The target is a bacterial peptidase A2 domain-containing protein, possibly a single domain of it: MPNITTFSTGAPYIYLSIFVAADNNTLHEFDAIFDTGAPRTEFSDTALQYAGFLSATKPVILKNGLQTQKYGKIILPQIQVCGHSIGNLEVFVSHFEKSWGIDALIGLDFLRQFKVEIDYSKGCITSDTLPFVTK

The binder is a nanobody, numbered sequentially along its chain, with this starting sequence: QVQLVESGGGLVQAGGSLRLSCAASGSVDSIREMGWYRQAPGKQRELVAAIKRGFPPKYGDFVKGRFTISRGNAKNTVYLQMNSLSVEDTAVYYCAARLRYSPPSDPGYWGQGTQVTVSS

Predicted structure:
Amino acid sequence: MPNITTFSTGAPYIYLSIFVAADNNTLHEFDAIFDTGAPRTEFSDTALQYAGFLSATKPVILKNGLQTQKYGKIILPQIQVCGHSIGNLEVFVSHFEKSWGIDALIGLDFLRQFKVEIDYSKGCITSDTLPFVTK
Amino acid sequence: QVQLVESGGGLVQAGGSLRLSCAASGSVDSIREMGWYRQAPGKQRELVAAIKRGFPPKYGDFVKGRFTISRGNAKNTVYLQMNSLSVEDTAVYYCAARLRYSPPSDPGYWGQGTQVTVSS
């Protein structure tokens, strides 16, 4: 059965509520952008630190005070997007500006696993498992 | 540190309308979601409506299209327009705010509450 996810048609992006399971079975709710232009799903370092995934990692900082954008990869054991639970998703880790108001970009690595329809007349995304992924 | 101040409660006849306002102050840039909850005597506090920038509003099932949450021109104010009120809507109405990374089931910040009383 396809899942139906609503979104605001008047917003500049398609915003989603997503959930990440922590090691202690706690679900962390994050705000994301549904981004068909992104090849890989990307998470804020701050959001992942809050959820307990980056407790030991520090960015490399240049001596003269320049802030470098950090890049990393992490495997999320379980993430829920559009009502679908996906295991072991490898995501990029980046520093997001606080003013962006989001914690993640959901990219094609997630989206290619489903039949996805975006309907601005109804303000919804319909997502369904692909039929050949049964065995 | 967020402070929430409600206004607009009062006594209204069944079938009538009332508009609640909530103004947030303090660390308002950290607010992810604002909303309204209500609690009648002897009942648990329940969600009435919530609004988060960029997302469709959420409503409790009992609302049935009668109430509308909206954000004011200033992003620190939310309104609850309540129409077709009935005696069952009598309760204390609380404004609430949830910060980024706070648990969804506990907004963390609450106003003092404003009484809404619907007479038949």

The site spans target strands carrying Y15, S17, F19 and the acidic pair E29 and D31, with neighboring loops and a helical patch at T46, A47 and Y50. Binder residues R32, K52, R98 and R100 form salt bridges among the target's E29, D31 and D103. The binder's F55 and P56 in CDR2, and Y101 and P104 in CDR3, supply nonpolar contacts. All structures and outcomes here are computed from models of the interface, not measured.

The first candidate, F55M, leaves predicted binding essentially unchanged. The binder's phenylalanine lies across target Y15, L16, S17 and D31, whereas methionine retains only Y15, and binder K52 stops packing against D31. The thinner contacts do not explain the even result. The starting design stays.

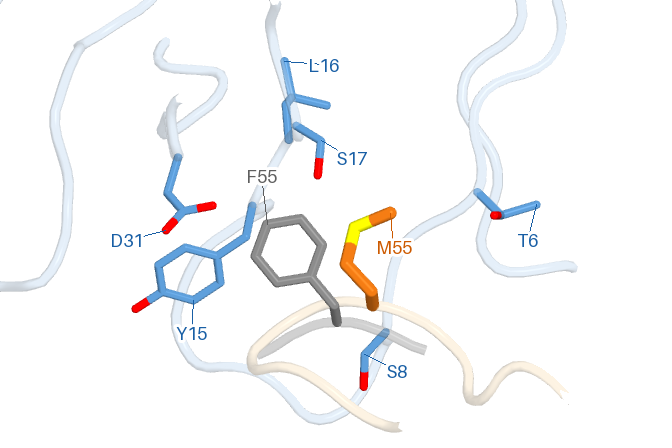
F55M near target Y15, L16, S17 and D31, with the old side chain gray, the new one orange and target residues blue. Dashes in these pictures mark polar contacts in a single prediction; some don't hold up in repeat predictions, and the text doesn't count them.

K52A/Y101H reduces predicted binding. Alanine gives up the CDR2 lysine's hydrogen bond to target S17 and salt bridges with E29 and D31. Histidine still meets target A47, Y50 and D103, but loses F30, T46 and a hydrogen bond to Y50. Either change could be responsible, and neither is kept.

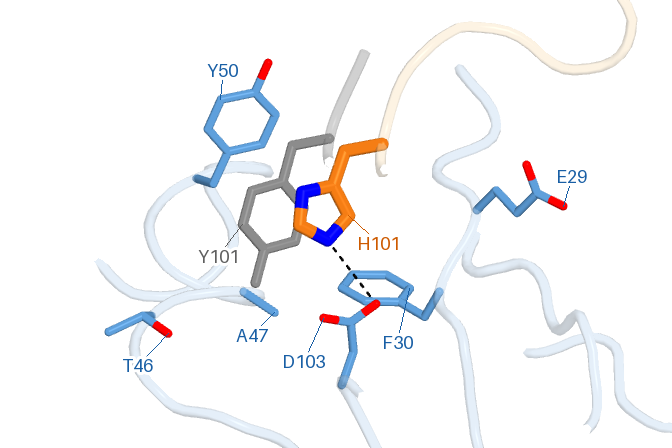
Y101H beside target F30, T46, A47, Y50 and D103.

With R100F in CDR3, predicted binding is reduced. Arginine pairs with target D103 and hydrogen-bonds to the backbone of I102, while phenylalanine only rests against target K98 and G101. The salt bridge from binder R98 to target E29 also disappears. Nonpolar bulk seems a poor substitute for charge and hydrogen bonding at this loop.

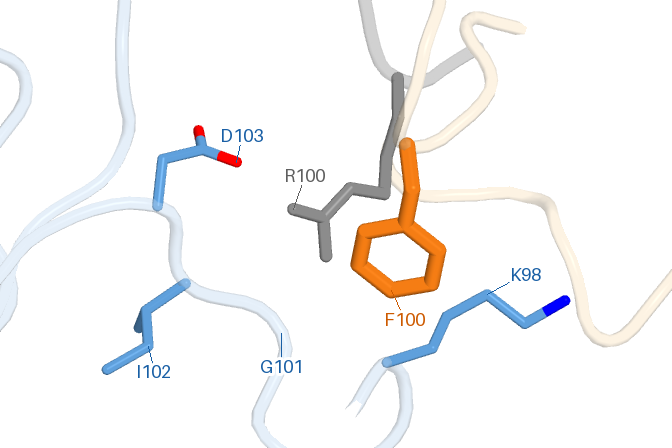
R100F with target K98, G101, I102 and D103.

R32K in CDR1 makes no appreciable difference to predicted binding. Lysine preserves the salt bridge to target D31, though it loses arginine's packing there and its bridge to D103. A positive charge near D31 may be enough in this setting. The change is not carried forward.

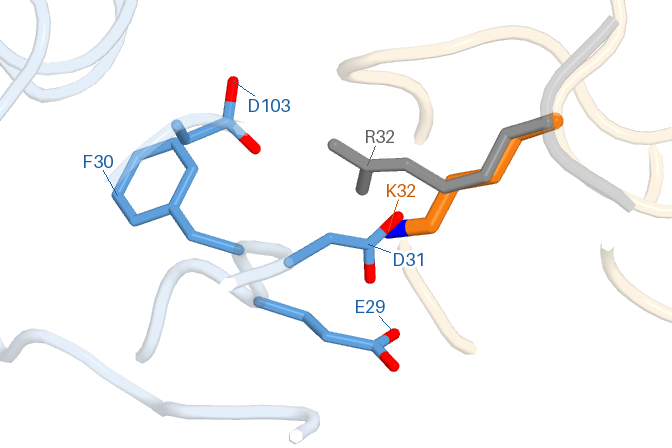
R32K near target E29, D31 and D103.

Predicted binding is about the same with P56M. Proline touches target T6, F7 and S8, and methionine keeps F7 and S8, suggesting that either nonpolar side chain can serve here. The starting design remains the best design so far.

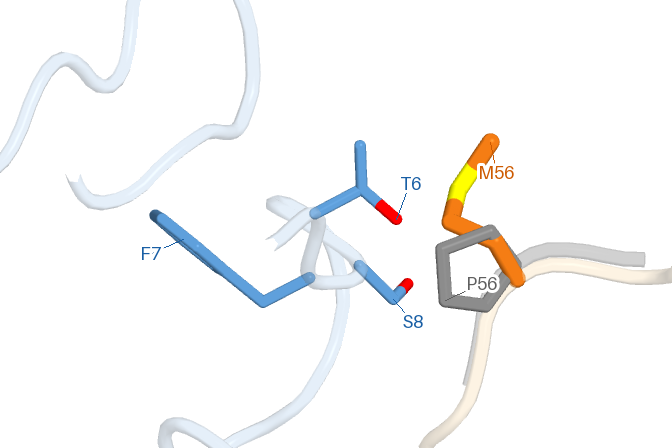
P56M alongside target T6, F7 and S8.

G54Y/P104I improves predicted binding. In CDR2, a glycine that only grazes the target becomes a tyrosine lying against target A11, P12 and Y15. In CDR3, isoleucine keeps proline's contact with target E29 and adds F19 and L27. Binder R100 also gains a hydrogen bond to the backbone of target G101. Both larger side chains plausibly bury more nonpolar surface, although this candidate cannot separate their contributions. Both are carried forward.

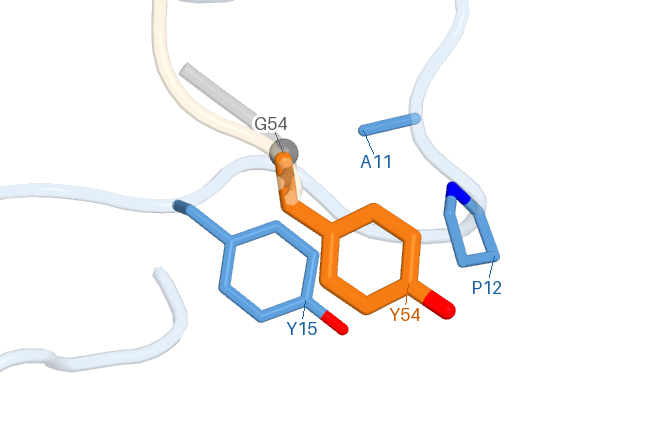
G54Y with target A11, P12 and Y15.

On that background, Y54I reduces predicted binding. Isoleucine reaches target Y15 but not A11 or P12, and binder R100 loses its new hydrogen bond. A broad ring appears to cover this patch better than a shorter, branched side chain, so tyrosine stays.

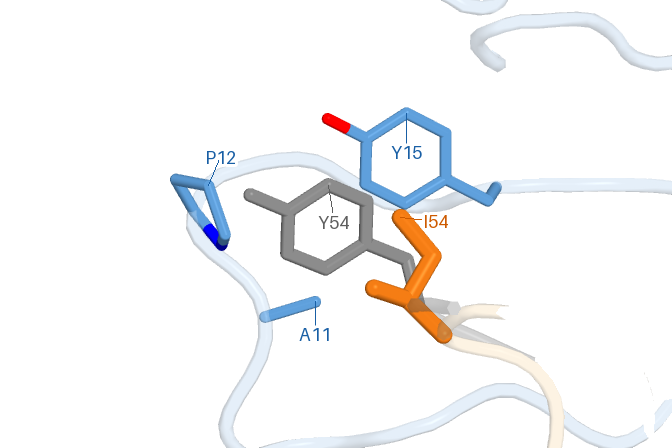
Y54I beside target A11, P12 and Y15.

K52N greatly reduces predicted binding. Lysine links target S17, E29 and D31, but with asparagine the binder cannot be placed reliably, so its new contacts are unknown. The short, neutral amide presumably cannot replace a positive charge reaching both acids.

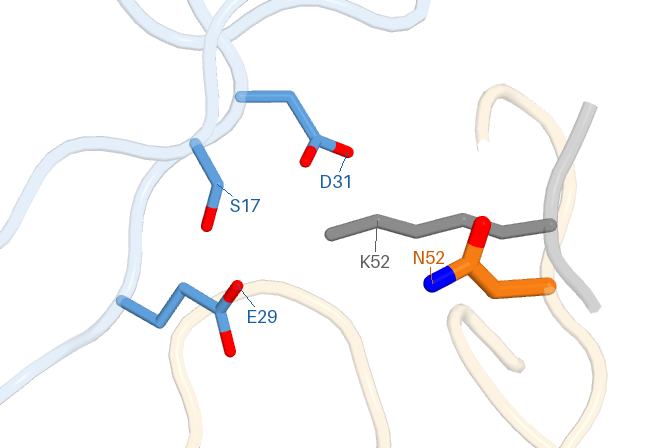
K52N with target S17, E29 and D31.

Predicted binding improves with P57E in CDR2. Neither proline nor glutamate makes a lasting contact with the target, although binder K52 recovers packing against target D31 that was lost with G54Y/P104I. Replacing proline may let the loop settle differently, but the contacts do not establish a cause. E57 joins the best design so far.

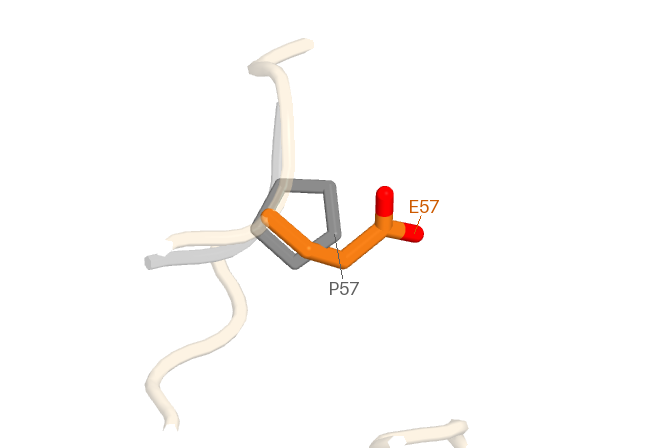
P57E, with no target residue near enough to be drawn.

K52T brings a large reduction in predicted binding. Threonine maintains none of lysine's interactions with target S17, E29 and D31, and binder Y54 slips off target P12. As with asparagine, polarity without length or charge seems insufficient.

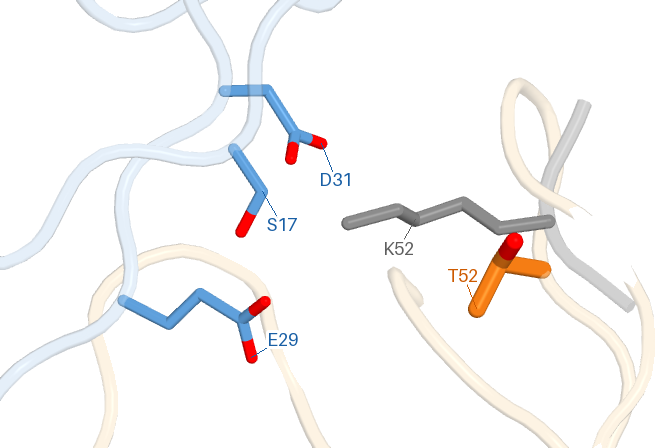
K52T near target S17, E29 and D31.

The CDR3 change S102R improves predicted binding and is kept. Serine and arginine both merely brush target H28, so direct contacts leave the gain unexplained. Longer-range attraction to the site's acidic residues is one possibility.

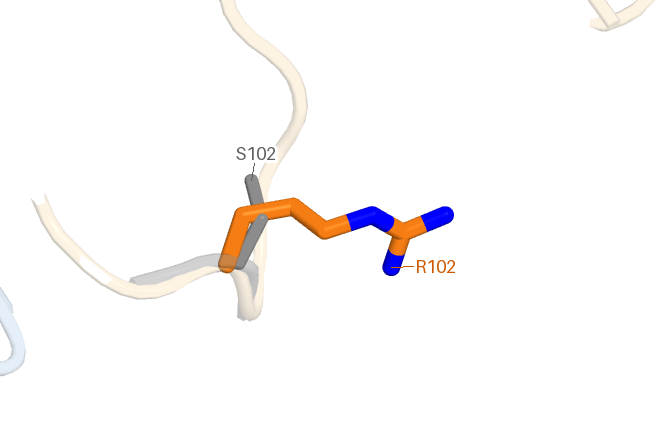
S102R, with no target residue close enough to appear.

For Y54E/R100N, predicted binding is sharply reduced. Glutamate retains target A11 and Y15 but loses P12, while asparagine gives up arginine's contacts with target G101, I102 and D103. The binder shifts, and its R32, by now paired with target E29 as well as D31, trades E29 for D103. Losing the ring and losing the positive charge may both matter, as the earlier single changes suggest, but their shares are unknown.

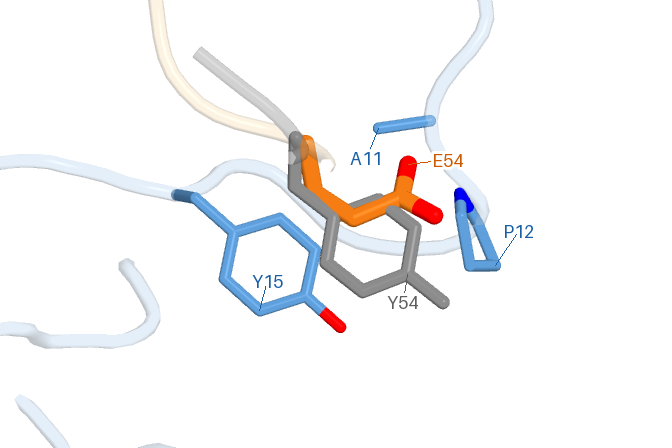
Y54E alongside target A11, P12 and Y15.

K52H/Y101L also greatly reduces predicted binding. Histidine has only a glancing contact with target D31 in place of lysine's polar network. Leucine keeps target A47 and Y50 and exchanges T46 for D103, while binder Y54 loses target A11 and P12. The other replacements of K52 make that change a likely contributor, but the leucine's effect is not isolated.

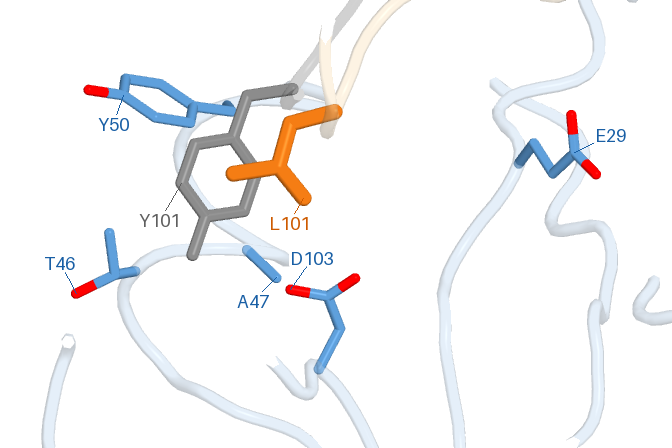
Y101L near target T46, A47, Y50 and D103.

Predicted binding is reduced by Y101W/R102G. In the best design so far, tyrosine sits against target T46, A47 and Y50. Tryptophan adds F30 and D103, with a hydrogen bond to the latter, while glycine only skims target H28, E29 and Y50. The richer contacts do not account for the result, which could reflect the missing arginine, a more flexible loop or the larger ring.

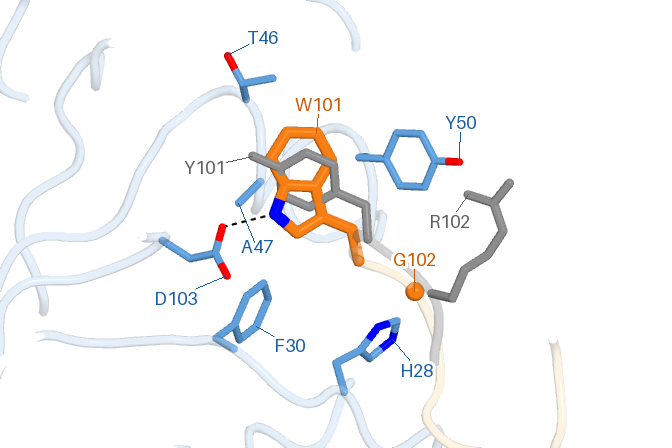
Y101W/R102G with target H28, F30, T46, A47, Y50 and D103.

P103W in CDR3 reduces predicted binding. Both side chains lie against target T26 and H28, but charged partners rearrange elsewhere. Target E29 loses binder R32, pairs with binder K58 and sits close to the like charge of binder E33. Proline may help by holding the loop in shape, which tryptophan is less able to do.

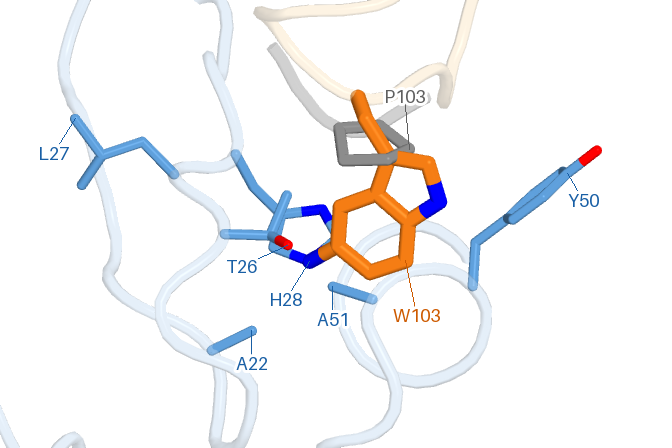
P103W beside target T26, L27 and H28.

R32K/P103V gives reduced predicted binding. Lysine keeps the salt bridge with target D31 but loses E29, and valine only grazes target T26 and L27 where proline fits against T26 and H28. R32K alone is neutral in the starting design, but arginine does not engage E29 there, so either change may contribute here.

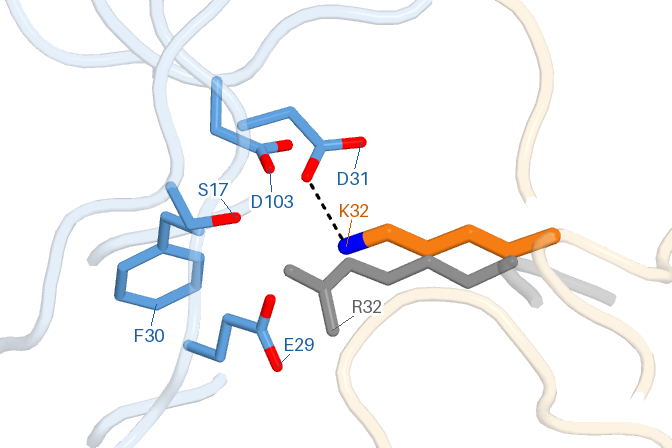
R32K with target S17, E29, D31 and D103.

The best design overall carries G54Y/P57E/S102R/P104I. Its interface is modelled with confidence, and its predicted binding is greatly improved over the start.

Its sequence is: QVQLVESGGGLVQAGGSLRLSCAASGSVDSIREMGWYRQAPGKQRELVAAIKRYFPEKYGDFVKGRFTISRGNAKNTVYLQMNSLSVEDTAVYYCAARLRYRPISDPGYWGQGTQVTVSS

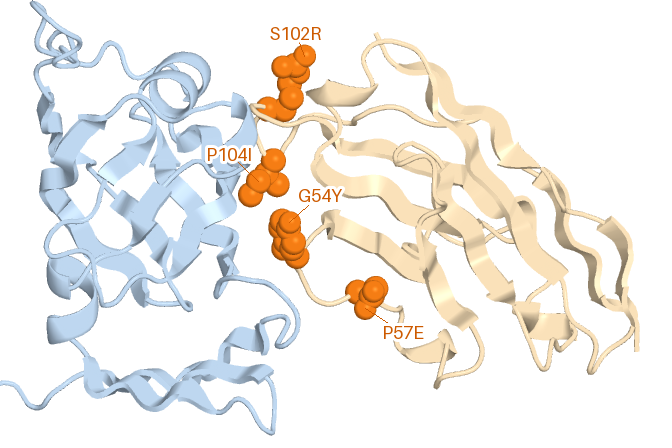
The final complex, with the target pale blue, the binder pale orange and side chains that differ from the start as orange spheres.

Against this target, the predictions favor long, positively charged side chains facing the acidic residues. The clearest case is binder K52, which joins target S17, E29 and D31, and every candidate that replaces it fares worse. Binder R100 serves target D103 and the adjacent backbone, while binder R32 adds further pairing with E29 and D31.

Around these charges, the predictions favor well-fitted nonpolar groups: binder Y54 over target A11, P12 and Y15, binder Y101 on the helical patch, and binder P103 against target T26 and H28. Binder I104 covers target F19 and L27 and makes a backbone hydrogen bond with L27, though neither it nor Y101 is tested alone. Binder positions 55 and 56 each tolerate methionine in the starting design, and E57 and R102 help with little or no direct contact. The changes to avoid are those that shorten or neutralize K52, remove the charge of R100, take the ring from Y54 or put bulk in place of P103.